Designing a nanobody against the thioredoxin domain of glutaredoxin-4

A tryptophan on a surface loop is the landmark of this site on the thioredoxin domain of monothiol glutaredoxin-4 from Schizosaccharomyces pombe. Its broad aromatic ring shares the site with much smaller residues, including alanine, proline and glycine. Every structure and binding outcome here is computed rather than measured.

Target: SVEITFVEQFQEILQNGKEQIILLNFYAPWAAPCKQMNQVFDQFAKDTKNAVFLKIEAEKFSDIAESFDVNAVPLFVLIHGAKVLARISGANPQKLKAAIDEYIQ

Starting nanobody: QLQLVESGGGLVQAGGSLRLSCTASGSYDRMGWFRQGPGKEREFVASIDTSDGSTYYVDSVKGRFTISRDNAKNTLYLQMNSLKSEDTAVYYCAAAKSTDNYVSLHWGKGTRVTVSS

Numbering runs sequentially along each chain, without an antibody scheme. Initially, the binder's Arg30, Ala96, Val103 and Leu105 surround the target's Trp30. Binder residues 101, 103 and 105 form backbone hydrogen bonds with target Ala91, Val73 and Asn71, respectively. Binder Phe34, Glu41, Arg42 and Trp107 meet a second patch, around target Glu59, Phe61 and Ser62.

All substitutions are in the binder. Each mutant is built from and compared with the baseline, the best design so far.

1. Would Asn101 to Met and Ser104 to Gln disrupt binding? Asn101 rests on target Gly90 and hydrogen-bonds twice to Ala91, while Ser104 grazes target Asn71 and Ala72. Result: yes, predicted binding weakens. Met101 lies against target Ala91 and Asn92 and keeps the backbone bond, but cannot supply asparagine's side-chain hydrogen bond. Gln104 stays peripheral. Either substitution could be responsible, and the starting design remains the baseline.

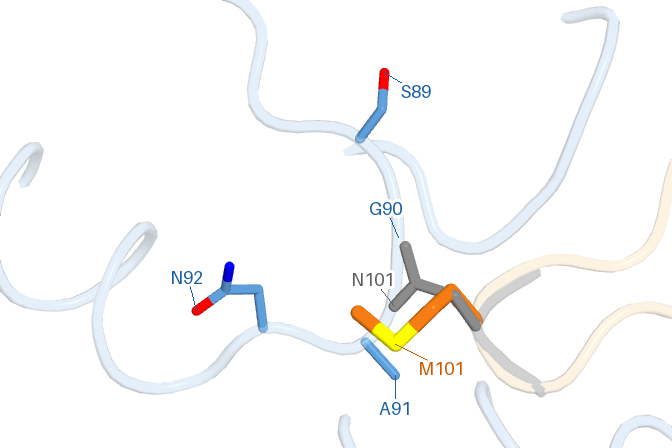
Asn101 to Met beside target Gly90, Ala91 and Asn92, with the old side chain gray, the new one orange and target residues blue. Here and below, any dashes link polar atoms that lie close in one sampled model; the discussion ignores those that don't recur across predictions.

2. Does the mutant with Ala96 to Leu and Asn101 to Ser show enhanced affinity? Ala96 sits against target Trp30, and Asn101 against target Gly90 and Ala91. Result: no, predicted affinity is greatly diminished. No reliable bound arrangement emerges. Leucine may be too bulky beside the tryptophan, though serine could share the blame.

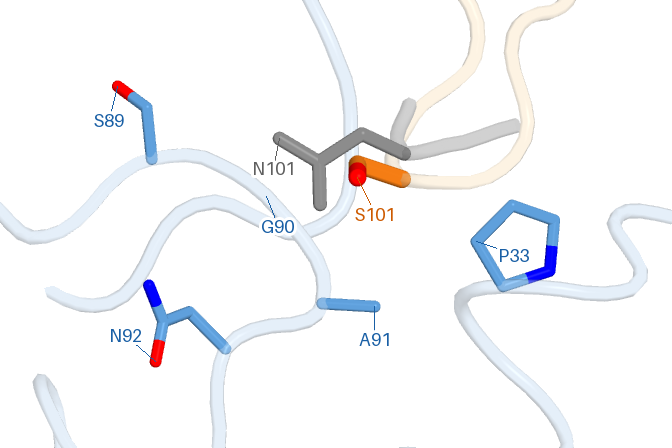
Asn101 to Ser near target Gly90 and Ala91.

3. Do Ala96 to Ser, Val103 to Ala and Leu105 to Phe do anything to binding? All three original residues touch target Trp30. Val103 also meets target Ala31 and Pro33, and Leu105 meets target Val73. Result: yes, they sharply weaken modelled binding. Ser96 and Ala103 still touch the tryptophan, but Ala103 no longer reaches Ala31 or Pro33. Phe105 loses the tryptophan and its backbone bond to target Asn71. A poorer hydrophobic fit is a likely cause.

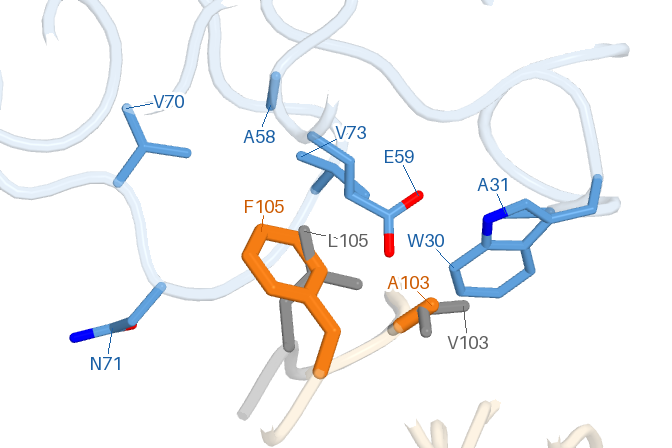
Leu105 to Phe and Val103 to Ala among target Trp30, Ala31, Asn71 and Val73.

4. Tighter or looser binding after Arg30 to Met, Asn101 to Leu and Val103 to Met? Arg30 and Val103 flank target Trp30, while Asn101 bonds to target Ala91. Result: much looser, by prediction. The binder's placement becomes uncertain, so new contacts cannot be assigned. One possibility is that long, flexible methionine fits poorly where compact valine sits.

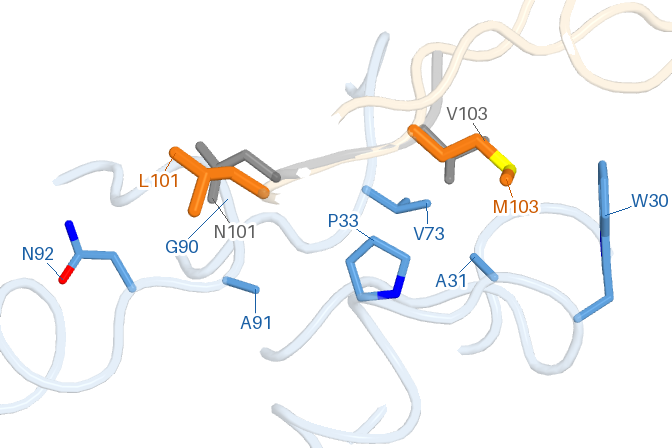
Val103 to Met and Asn101 to Leu with target Trp30, Pro33 and Ala91.

5. Would Arg30 to Gly and Tyr102 to Lys disrupt binding? Arg30 leans on target Trp30, and Tyr102 on target Ala72. Result: yes, computed binding is severely disrupted. Lys102 finds target Gly90, but Gly30 makes no lasting contact. Arginine can lay its flat, charged end over an aromatic ring, so removing it plausibly costs a useful interaction.

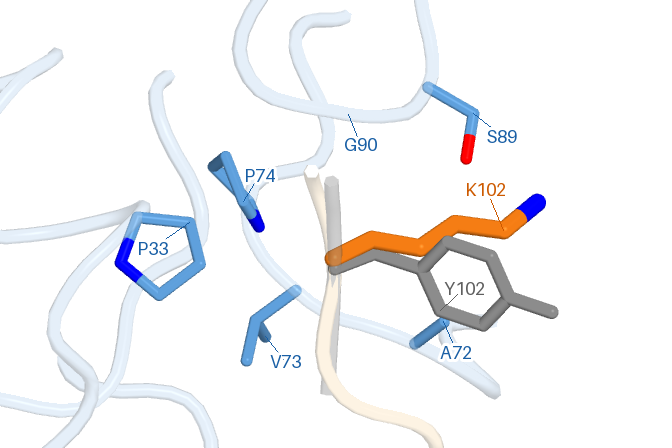
Tyr102 to Lys near target Ala72 and Gly90.

6. Do Asn101 to Phe and Tyr102 to Val enhance affinity over the baseline? Asn101 contacts target Gly90 and Ala91, and Tyr102 contacts target Ala72. Result: no, expected affinity is diminished. Val102 touches both Ala72 and Gly90, whereas Phe101 retains only the backbone bond. Its large ring seems to find no useful surface on this target loop.

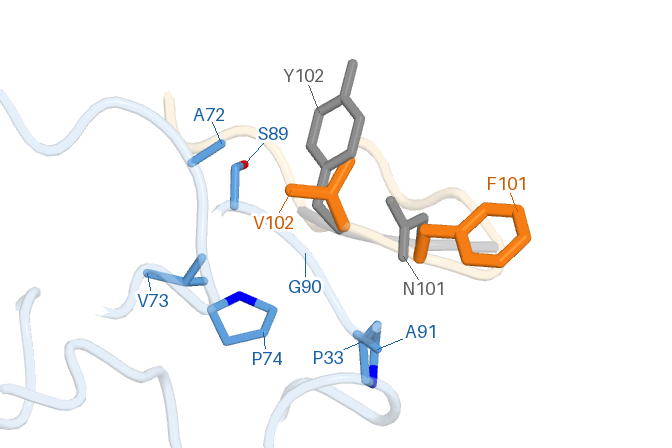
Asn101 to Phe and Tyr102 to Val beside target Ala72, Gly90 and Ala91.

7. Do Asp100 to Lys and Tyr102 to Ile affect binding at all? Asp100 only brushes target Pro33, while Tyr102 rests on target Ala72. Result: not really, the prediction is about neutral, and the baseline stays. Lys100 remains marginal, and Ile102 meets target Ala72 and Gly90. Absorbing both a charge reversal and the loss of a ring suggests some latitude at these positions.

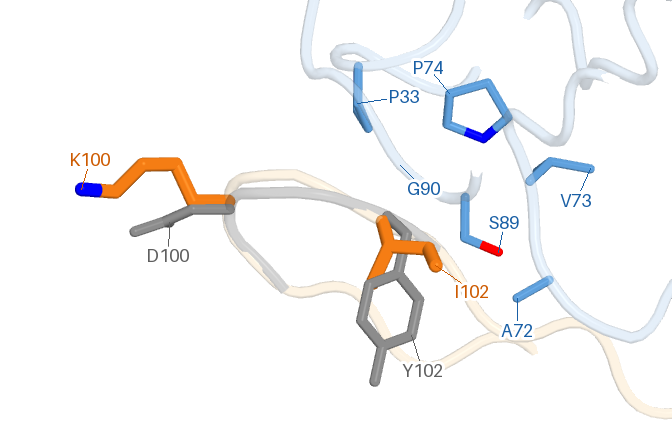
Tyr102 to Ile and Asp100 to Lys near target Pro33, Ala72 and Gly90.

8. Is binding tighter or looser after Asp100 to Asn and Ser104 to Leu? Both originals make glancing contacts, Asp100 with target Pro33 and Ser104 with target Asn71 and Ala72. Result: far looser in the model. Asn100 has no stable contact, and Leu104 is as peripheral as serine. These small contact changes do not explain the drop.

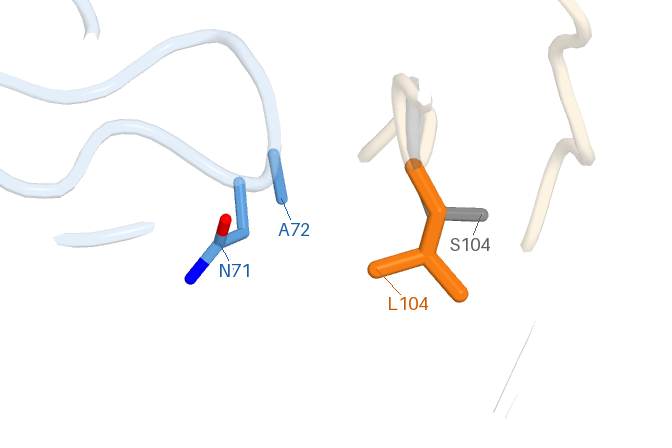
Ser104 to Leu beside target Asn71 and Ala72.

9. Would Asn101 to Gln, Ser104 to Lys and Leu105 to Thr disrupt binding? Asn101 bonds to target Ala91, and Ser104 sits at the margin. Leu105 touches target Trp30 and Val73 and bonds to Asn71. Result: yes, predicted binding suffers badly. Gln101 keeps just its backbone bond and Lys104 stays marginal, while Thr105 loses both close packing and its backbone bond. Threonine is probably too short and polar to stand in for leucine.

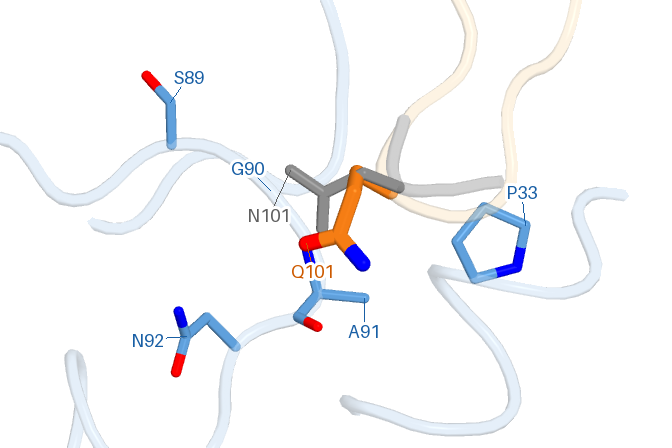
Asn101 to Gln near target Gly90, Ala91 and Asn92.

10. Does the mutant with Arg30 to Tyr and Tyr102 to Trp gain affinity? The outgoing residues contact target Trp30 and Ala72, respectively. Result: no, computed affinity falls steeply. The complex is too uncertain to interpret in detail, but the bulky rings may be hard to accommodate.

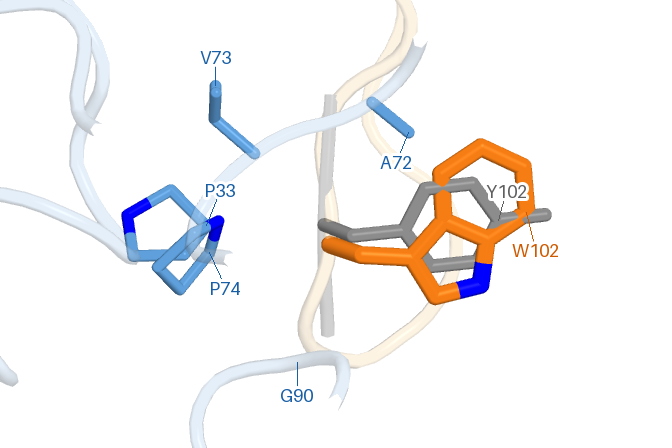
Tyr102 to Trp with target Pro33, Ala72 and Pro74.

11. Do Arg30 to Trp and Asn101 to Tyr make any difference? Arg30 lies against target Trp30, and Asn101 against target Gly90 and Ala91. Result: yes, modelled binding is much weaker. No dependable binding geometry appears. This hints that an aromatic ring cannot replace arginine's reach and charge, although Tyr101 may also hurt.

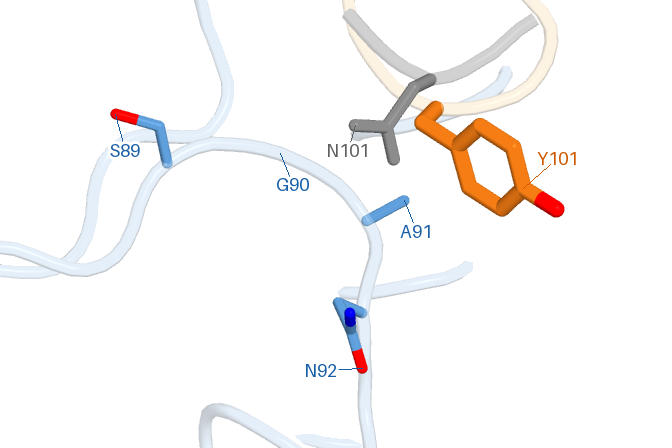
Asn101 to Tyr beside target Gly90 and Ala91.

12. Tighter or looser after Ser98 to Phe and Asn101 to Asp? Ser98 has no consistent target contact, while Asn101 touches target Gly90 and bonds twice to Ala91. Result: tighter, by prediction, and this mutant becomes the baseline. Phe98 now presses on target Trp30, and Asp101 keeps only the backbone bond. Extra hydrophobic cover for the tryptophan is the likelier benefit, though the substitutions are not tested separately. Asparagine's additional contacts appear dispensable.

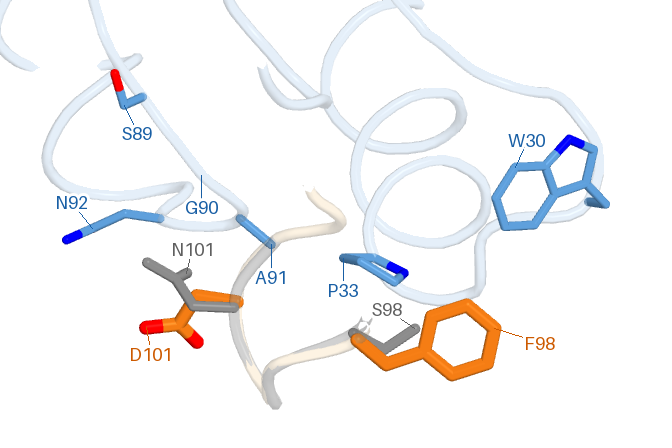
Asn101 to Asp and Ser98 to Phe with target Trp30, Gly90 and Ala91.

13. Would Val103 to Ile and Ser104 to Met disrupt binding? Val103 nestles among target Trp30, Ala31 and Pro33, while Ser104 skims target Asn71 and Ala72. Result: yes, expected binding is heavily disrupted. The binder cannot be placed reliably. Isoleucine adds just one carbon, so valine's niche may be very snug, though Met104 could contribute.

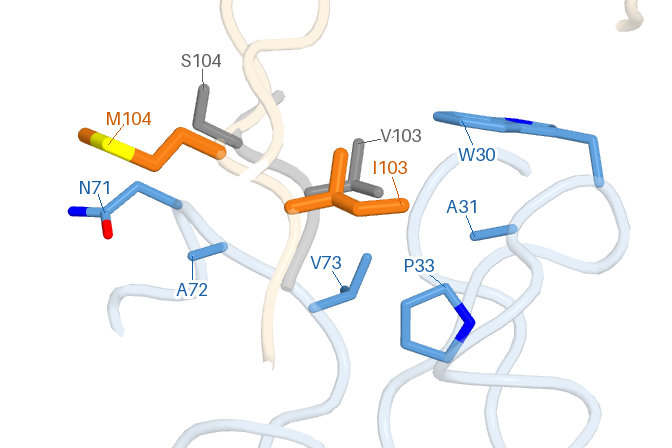
Val103 to Ile and Ser104 to Met among target Trp30, Pro33 and Asn71.

14. Do Arg30 to Phe and Val103 to Ile improve on the baseline's affinity? Both original residues contact target Trp30, and Val103 also bonds to target Val73. Result: no, predicted affinity is far lower. Again there is no trustworthy bound structure. Disturbing two partners of the tryptophan probably spoils the fit around it.

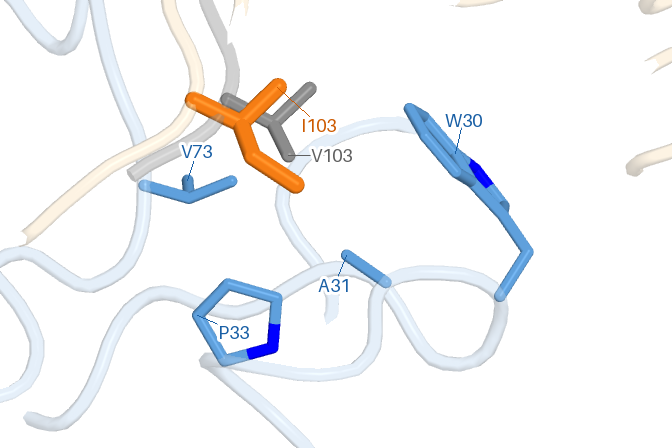
Val103 to Ile beside target Trp30, Ala31, Pro33 and Val73.

15. Do Tyr28 to Ala and Phe98 to Ile do anything to binding? Tyr28 makes no persistent target contact, while Phe98 touches target Trp30. Result: yes, they strengthen computed binding, and both join the baseline. Ile98 still touches the tryptophan, and Ala28 stays off the interface. Binder Arg42 trades a hydrogen bond with target Ser62 for one with the backbone of target Glu59. Binder Tyr102 eases off target Ala72, and binder Leu105 off the tryptophan. The nanobody seems to settle differently, and either substitution could be the cause.

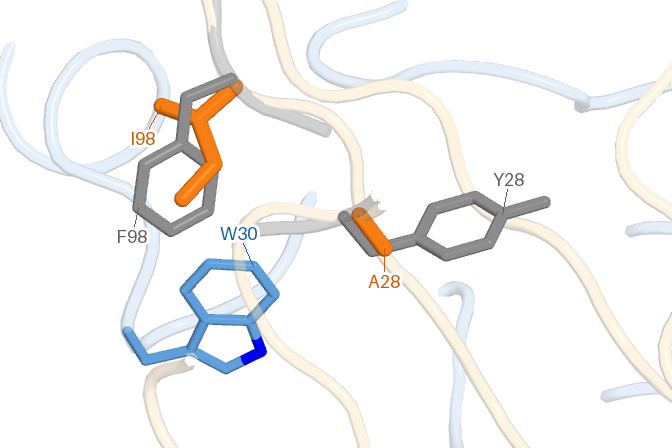
Phe98 to Ile and Tyr28 to Ala with target Trp30.

16. Tighter or looser with Ile98 to Phe, Tyr102 to Glu and Ser104 to Lys? Ile98 contacts target Trp30, while Tyr102 and Ser104 only graze target Ala72 and its surroundings. Result: looser in the prediction, so the baseline holds. Phe98 keeps the tryptophan contact, Glu102 meets Ala72, and binder Asp101 settles against target Ala91. Binder Arg42 switches its hydrogen bond from target Glu59 back to Ser62, suggesting that phenylalanine restores the earlier, less favorable seating.

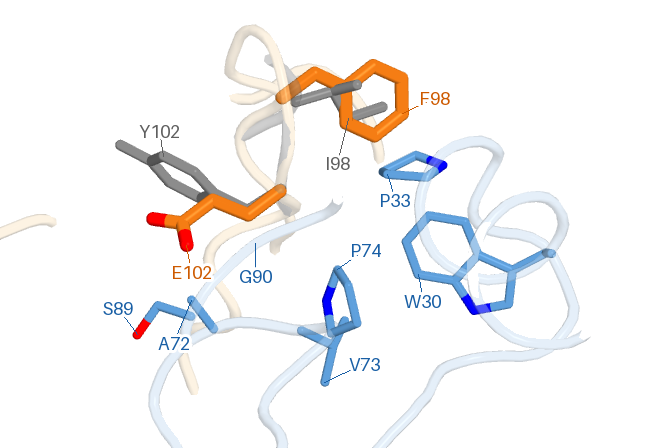
Tyr102 to Glu and Ile98 to Phe near target Trp30 and Ala72.

17. Would Asp49 to Tyr, Tyr102 to Glu and Ser104 to Lys disrupt binding? Asp49 has no regular target contact, and the other two lie lightly near target Ala72. Result: no, predicted binding is enhanced, and all three enter the baseline. Tyr49 brushes target Trp30, while Glu102 and Lys104 remain peripheral. The previous mutant shares those last two substitutions, so the difference points to adding Tyr49, keeping Ile98, or both. Such light contacts leave the mechanism unclear.

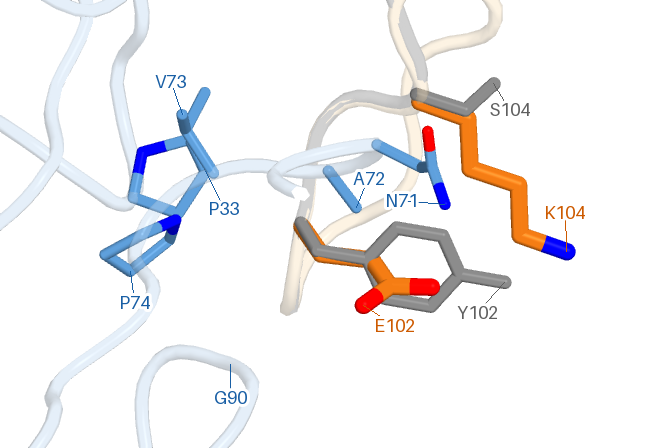
Tyr102 to Glu and Ser104 to Lys beside target Asn71, Ala72 and Pro74.

18. Does the mutant with Asp101 to Gly and Glu102 to Thr show enhanced affinity? Asp101 bonds through its backbone to target Ala91, and Glu102 skims the target around Ala72 and Gly90. Result: no, modelled affinity is greatly diminished. Gly101 keeps the bond and Thr102 stays marginal. Elsewhere, binder Ile98 loses target Trp30, while target Lys60 loses its packing with binder Glu41 and its backbone bond with binder Arg42. Glycine's flexibility or the removal of two negative charges may shift the whole binder.

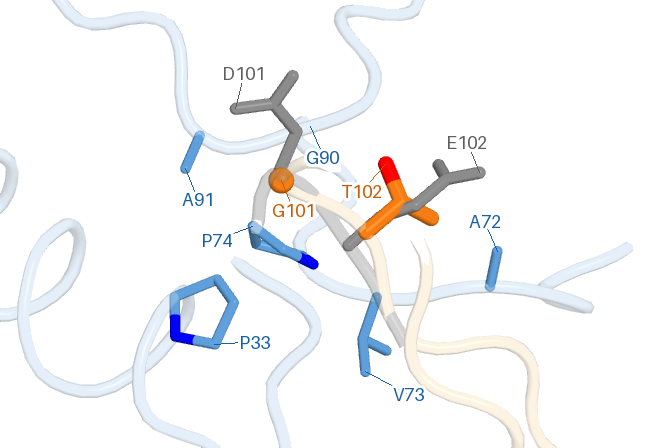
Asp101 to Gly and Glu102 to Thr near target Ala72, Gly90 and Ala91.

The best design overall is mutant 17, which is predicted to bind far better than the start. It carries Tyr28 to Ala, Asp49 to Tyr, Ser98 to Ile, Asn101 to Asp, Tyr102 to Glu and Ser104 to Lys, and its interface is modelled with confidence.

Final nanobody: QLQLVESGGGLVQAGGSLRLSCTASGSADRMGWFRQGPGKEREFVASIYTSDGSTYYVDSVKGRFTISRDNAKNTLYLQMNSLKSEDTAVYYCAAAKITDDEVKLHWGKGTRVTVSS

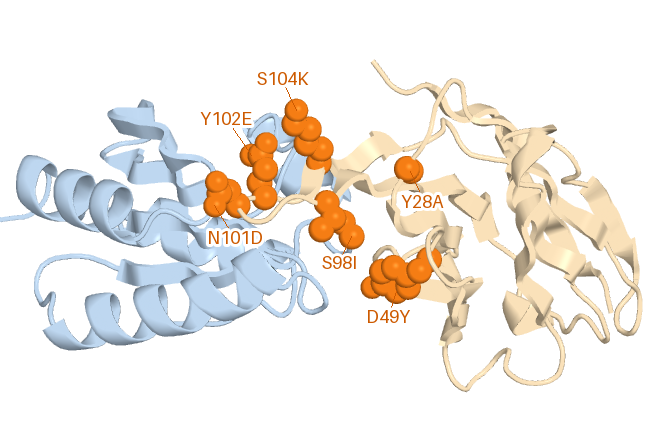
The whole final complex, with the target pale blue, the binder pale orange and side chains that differ from the start as orange spheres.

What does this target want from a binder? The predictions favor a close fit around target Trp30: arginine at binder position 30, a small alanine at 96, a hydrophobic residue such as isoleucine at 98 and a compact valine at 103. They also favor backbone hydrogen bonds from binder positions 101, 103 and 105 to target Ala91, Val73 and Asn71, with leucine at 105 resting on Val73.

At the second patch, binder Phe34 and Trp107 meet target Glu59, while binder Glu41 and Arg42 together engage the target from Glu59 to Ser62. These four are never substituted, so their alternatives are unknown. Binder positions 102 and 104 touch only lightly in the best design and can carry charged side chains.

The predictions discourage replacing binder Arg30, Ala96, Val103 or Leu105, since every mutant that does so fares far worse. Large side chains or glycine at 101, and leucine or methionine at 104, also accompany weaker computed binding. Because the substitutions always come in groups, each of these preferences is an inference from the overall pattern.